The target is a bacterial Knr4/Smi1-like domain-containing protein.

Target sequence: MEALKQRLEKAITEGIQARQRYYDSIELDAEQELGEPAAEASIQKLESILGTALPPSYRAFLLLHNGWKEIDGGVDLVPLEELLGITNEHDLSAWKQSALDSGDDVAARSLVIGASLITATKYLLDPVAASQDGEWPLLQYHHEIEAEVPSFIEWLEDSVEEYLELAELDMSDDE

Starting minibinder sequence: FKLFNKDPKYRRRLKAVYLYVVKVFLKIKKEFPGASKLEILEKIKNNYDKLKGISKERFEIVIKELEEDIRQ

All structures and binding changes described here are computed predictions, not laboratory measurements.

## Trial 1: G53Y+Q72T

True or false: with G53Y+Q72T, the binder is predicted to bind less well than the parent sequence, meaning the best design so far? False; it is predicted to bind about as well.

In a binder loop, G53 makes a backbone hydrogen bond with target S172, whereas Y53 lies against target I26 and E27 and hydrogen-bonds to E27. At the binder's C-terminus, T72 loses the hydrogen bond from Q72 to target H143. Gains and losses may cancel, and the parent sequence stays.

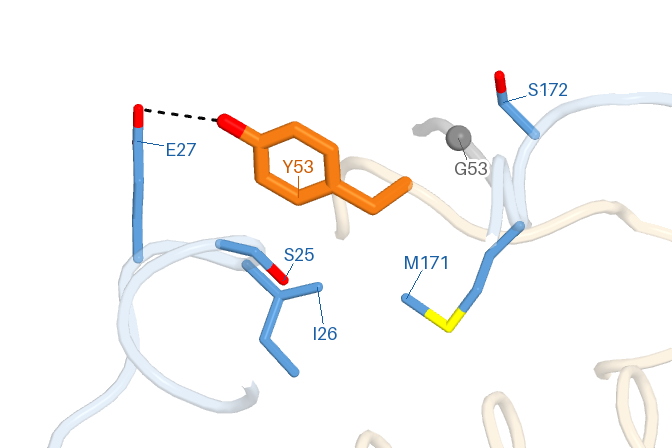
G53Y near target I26, E27 and S172, with the old side chain gray, the new one orange and target residues blue. The close-ups each come from a single predicted structure, whose polar contacts are dashed; some don't hold up in repeat predictions, and the text doesn't count them.

## Trial 2: D7N+V22G

How should D7N+V22G rank against the parent sequence? Far below it in predicted binding.

Binder position 7 has no lasting target contact either way. V22, in the binder's first helix, rests against target G73 and I118, while G22 only grazes I118. Glycine removes that packing and tends to destabilize helices, making it the likelier cause. Neither substitution is kept.

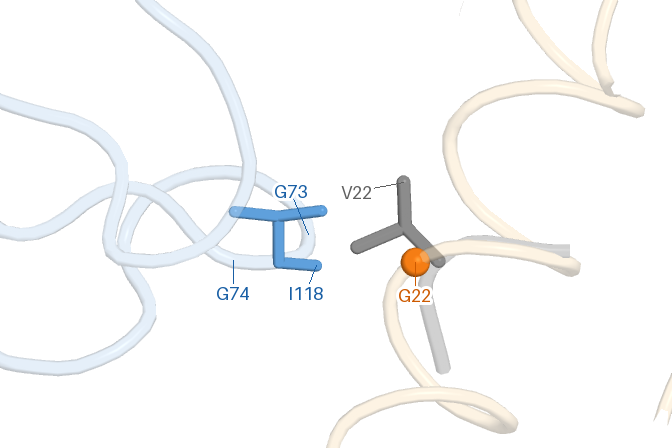
V22G with target G73, G74 and I118.

## Trial 3: R13N+K23D

Does R13N+K23D make a better or a worse binder? Neither; predicted binding stays comparable.

Both positions lie in the first helix. N13 keeps the contact with target L169 but lets go of E175. Binder K23 forms a salt bridge with target E70 and hydrogen bonds to the backbone of D29 and A30; D23 gives these up and hydrogen-bonds to target Y23. The contacts do not explain why this costs so little. The parent sequence stays.

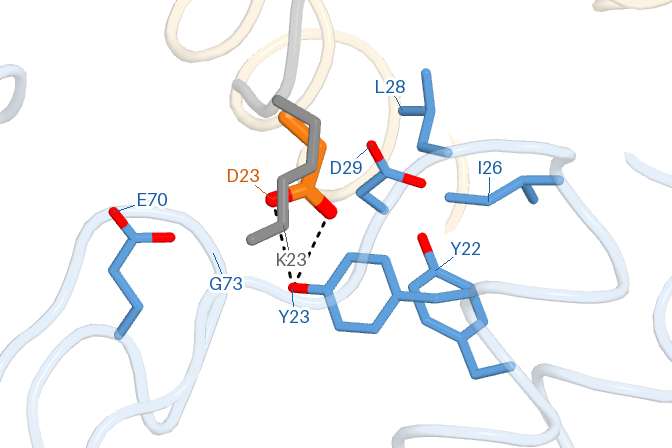
K23D with target Y23, D29, E70 and their neighbors.

## Trial 4: V22I+Q72N

True or false: V22I+Q72N weakens predicted binding? False; it is about the same.

Binder I22 touches target G73 and I118 just as valine does, so the extra carbon seems to add little. The shorter N72 no longer reaches target H143, suggesting that this terminal hydrogen bond is dispensable here. The pair is not carried forward.

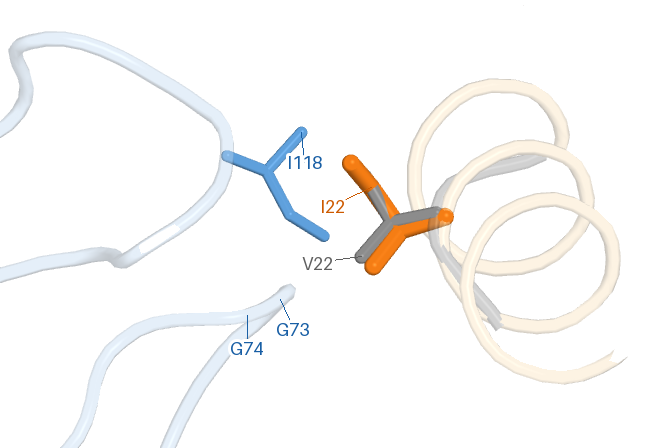
V22I beside target G73, G74 and I118.

## Trial 5: R12K+Y20S

Where should R12K+Y20S stand relative to the parent sequence? Above it in predicted binding.

In the binder's first helix, K12 preserves arginine's contacts with target E165, L166 and L169 and adds a salt bridge with E162. Lysine suits this stretch, offering carbon atoms to the leucines and a positive tip to the glutamates. S20 gives up most of tyrosine's packing against target I26, L28 and M171, while binder R13 now reaches M171. Either substitution could be responsible, and both enter the parent sequence.

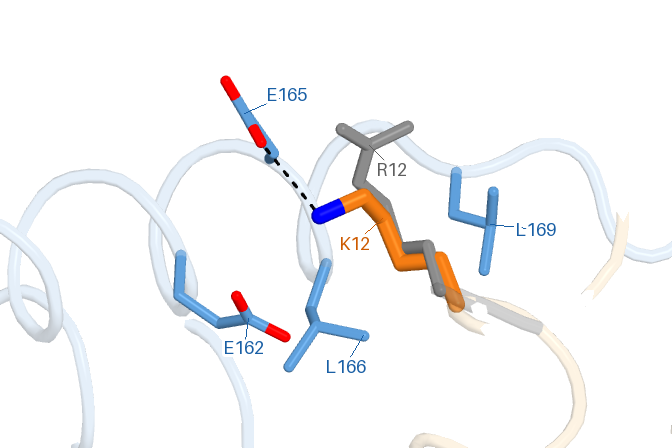
R12K among target E162, E165, L166 and L169.

## Trial 6: D7H+R58D

Would you expect a better or a worse binder from D7H+R58D? Neither; the two are comparable in the prediction.

Binder position 7 remains out of contact. R58, in the third helix, only brushes target M171, S172 and E175, so D58 has little to lose by leaving them. Binder R13 also loses contacts around target L169 to M171, at no evident cost. The parent sequence is unchanged.

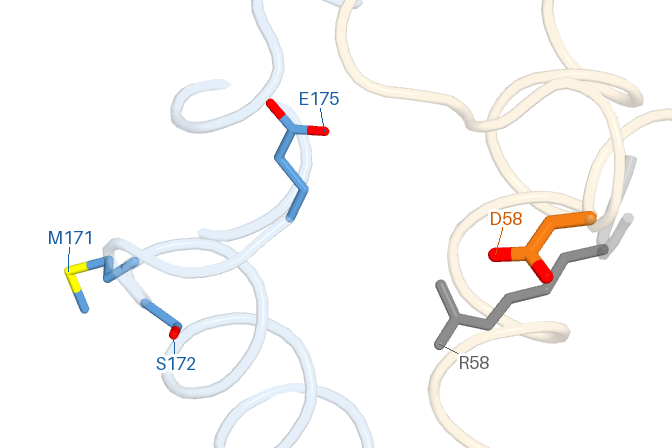
R58D near target M171, S172 and E175.

## Trial 7: K12P+L19F

True or false: with K12P+L19F, the binder is expected to hold the target less well? False; it is expected to do about as well.

Binder P12 loses the salt bridges to target E162 and E165 and touches only L169. Further along the first helix, L19 sits against target Y22 and Y163, and the larger F19 also reaches Y23, I26 and G73. Broader packing may offset the lost charge pairs, though the binder also shifts on the target. Neither substitution is retained.

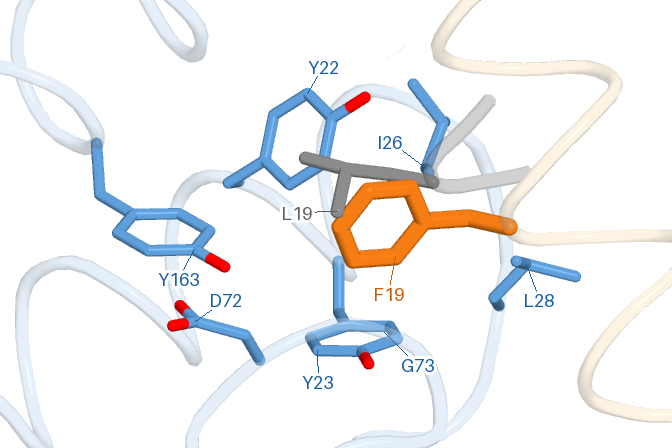
L19F with target Y22, Y23, Y163 and surrounding residues.

## Trial 8: A16K+V22A

How should A16K+V22A be ranked? Above the parent sequence, with stronger predicted binding.

Binder A16, in the first helix, touches only target M171. K16 extends along target Y22, L166, L169 and M171 and hydrogen-bonds to the backbone of L166 and L169. Its positive tip plausibly suits the carbonyls exposed at the end of that target helix. Binder A22 gives up target I118 but keeps G73. Lysine's added contacts are the more obvious explanation, although it is not tested alone. Both substitutions join the parent sequence.

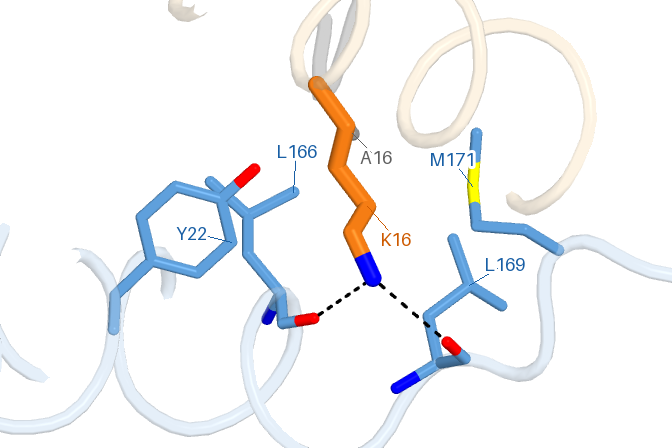
A16K with target Y22, L166, L169 and M171.

## Trial 9: F4Y+R13K

Does F4Y+R13K improve or impair the binder? Neither; its modelled binding remains similar.

Binder position 4, in a loop, makes no steady contact with either ring. K13 keeps arginine's contacts with target L169 and M171, loses the salt bridge with D173, and moves its backbone hydrogen bond from D170 to S172. The target's tail appears to accept either residue. The parent sequence stays.

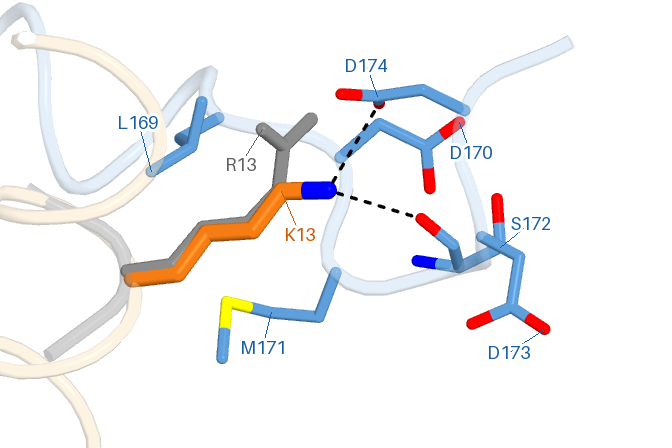
R13K beside target residues L169 to D174.

## Trial 10: L19F+A22G

True or false: L19F+A22G binds less well than the parent sequence in the prediction? True, and by a large margin.

Binder F19 leaves target Y22 and lies against D72, G73, Y163 and L166. G22 only skims target G73, where alanine makes firm contact, and binder K15 loses its salt bridge with target D72. F19 was tolerated in trial 7, whereas G22 also accompanied the large drop in trial 2, so suspicion falls on glycine. Both are discarded.

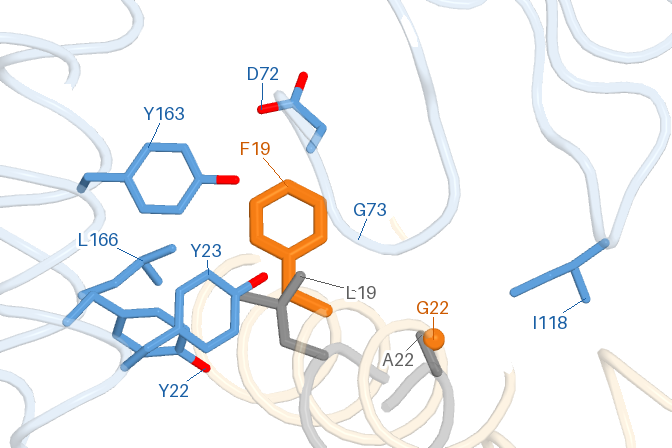
L19F+A22G with target Y22, D72, G73, I118 and Y163.

## Trial 11: A22T+R58G

Where does A22T+R58G rank beside the parent sequence? Below it in computed binding.

Binder T22 meets target G74 instead of G73, and the binder shifts. In this parent sequence, unlike that of trial 6, R58 forms a salt bridge with target D174 and a hydrogen bond to the backbone of M171. G58 loses both. That loss or the polar threonine could explain the decline, and neither substitution is kept.

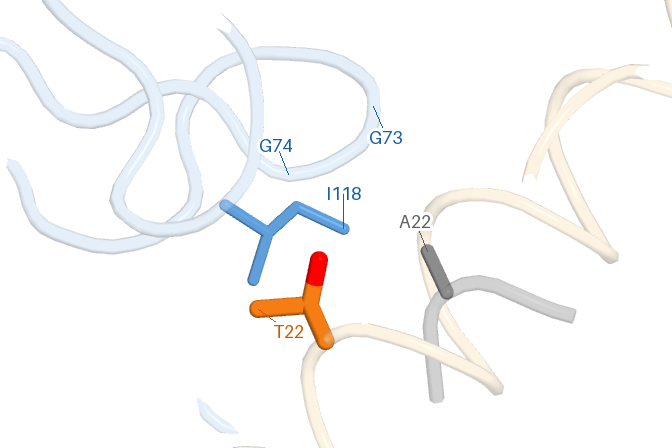
A22T near target G73, G74 and I118.

## Trial 12: K16Q+L19V

Is K16Q+L19V a better or a worse binder? A worse one, as predicted.

Binder Q16 still touches target Y22 and M171 but loses lysine's packing and backbone hydrogen bonds at L166 and L169. The shorter V19 trades target Y163 for Y23. Both withdraw from the same target helix, so they may share the cost. The parent sequence stays.

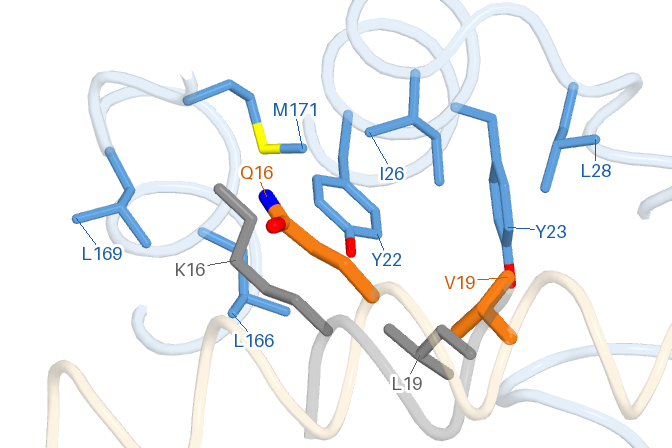
K16Q+L19V with target Y22, Y23, L166, L169 and M171.

## Trial 13: L19I+R58L

True or false: L19I+R58L lowers predicted binding? True; it falls below that of the parent sequence.

Binder I19 retains target Y22 and Y163 and adds Y23. L58 cannot form arginine's salt bridge with target D174 or its hydrogen bond to M171. With trial 11, this suggests that R58 matters once it engages the target's tail, though isoleucine's different branching may also contribute. The pair is dropped.

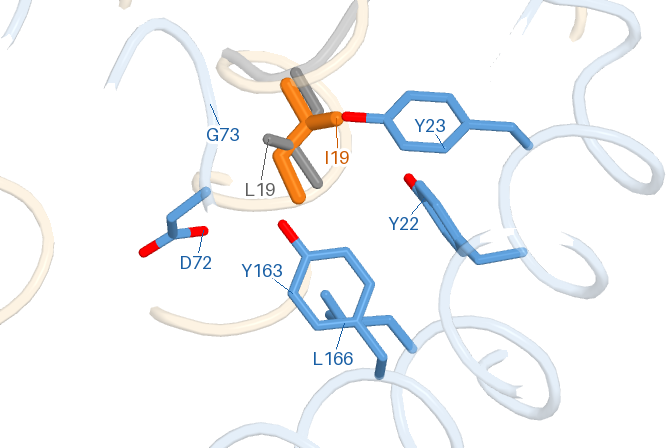
L19I among target Y22, Y23 and Y163.

## Trial 14: F1A+S55R

How should F1A+S55R be placed against the parent sequence? Far below it in predicted binding.

Binder F1 makes only glancing contact with target E146, and A1 makes none. In the loop before the third helix, R55 reaches target D174, which serine does not. Elsewhere, binder R13 loses its packing against target D173, and binder K15 its salt bridge with target D72. These modest changes do not explain so large a drop. Neither substitution is kept.

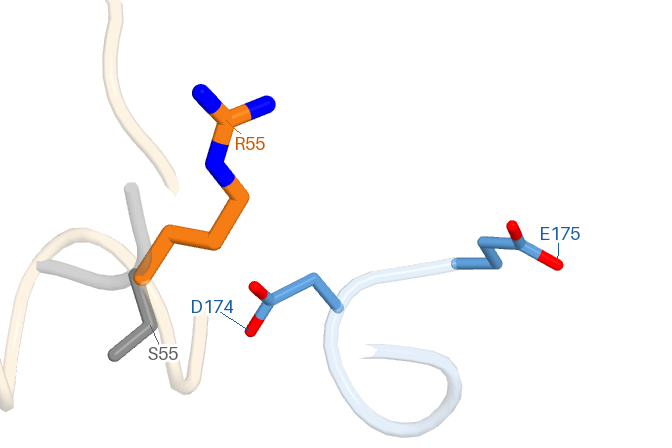
S55R near target D174 and E175.

## Trial 15: K23L+Q72T

Will K23L+Q72T give a better or a worse binder? A worse binder, according to the prediction.

Binder L23 keeps the packing against target Y23, L28 and A30 but cannot make lysine's polar contacts with D29, A30 and E70. T72 loses its hydrogen bond to target H143, as it did without net harm in trial 1. That points toward L23, although D23 was tolerated in trial 3, so any need for lysine seems to depend on context. The parent sequence stays.

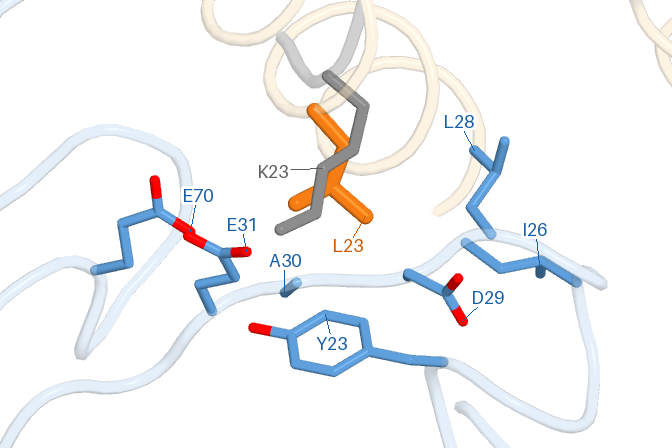
K23L with target Y23, L28, D29, A30 and E70.

## Trial 16: F1A+L19A

True or false: F1A+L19A is expected to bind less well than the parent sequence? True; predicted binding is weaker.

Binder A1 again has no steady contact. A19 touches target Y22 but falls short of Y163, probably leaving the space between these rings underfilled. Binder A22 also loses target G73. Because F1A appeared in another weaker variant, A19 cannot take all the blame. Both are set aside.

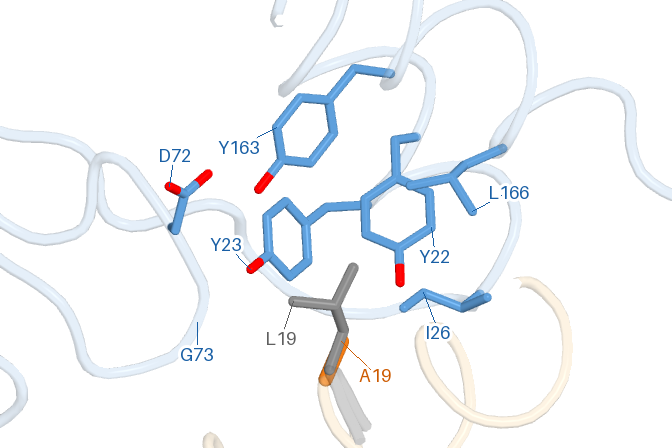
L19A with target Y22, Y163 and nearby residues.

## Trial 17: L19V+K37W

What rank does L19V+K37W deserve against the parent sequence? Far below it in modelled binding.

Binder V19 again misses target Y163, touching Y22, Y23 and G73. In the binder's second helix, K37 lies against target I118 and hydrogen-bonds to its backbone; W37 keeps only the packing. The drop exceeds that of trial 12, which also contained V19, so the bulky, uncharged tryptophan may add to it. Neither is carried forward.

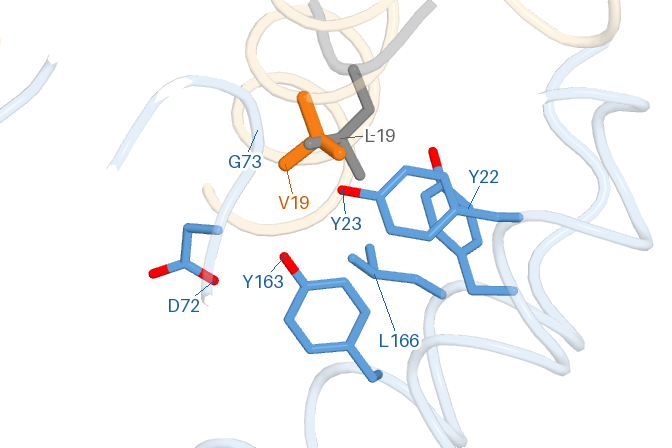
L19V with target Y22, Y23, G73 and Y163.

## What the target asks of a binder

The best design is that of trial 8, carrying R12K+A16K+Y20S+V22A, and it is predicted to bind far better than the starting sequence.

Final sequence: FKLFNKDPKYRKRLKKVYLSVAKVFLKIKKEFPGASKLEILEKIKNNYDKLKGISKERFEIVIKELEEDIRQ

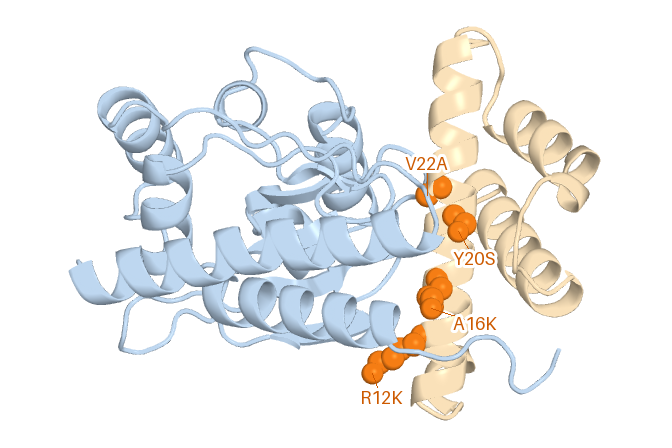
The final complex, with the target pale blue, the binder pale orange and side chains that differ from the start as orange spheres.

The predictions favor a first helix that presents long, positive side chains to this acidic target. Binder K12 pairs with target E165, R13 with D173, K15 with D72 and E162, and K23 with E70. K16 lies along target Y22, L166, L169 and M171 and bonds to the backbone there. Positions 12 and 13 tolerate some change.

Between these charges, the predictions favor leucine at binder position 19, reaching target Y22 and Y163, and a nonpolar side chain at 22 against target G73, with alanine in the best design. Serine suffices at binder position 20. Outside this helix, they favor K37 at the backbone of target I118 and R58 near D174. Binder F25 and L26 beside target I118, and D69 beside H142 and H143, also form part of the interface but are never varied.

The clearest thing to avoid is glycine at binder position 22. Weaker predicted binding also accompanies threonine there, alanine, valine or isoleucine at 19, alanine at 1, arginine at 55, and uncharged replacements for K16, K23, K37 or R58 in the best design. Every substitution comes with a partner, so each of these preferences remains an inference.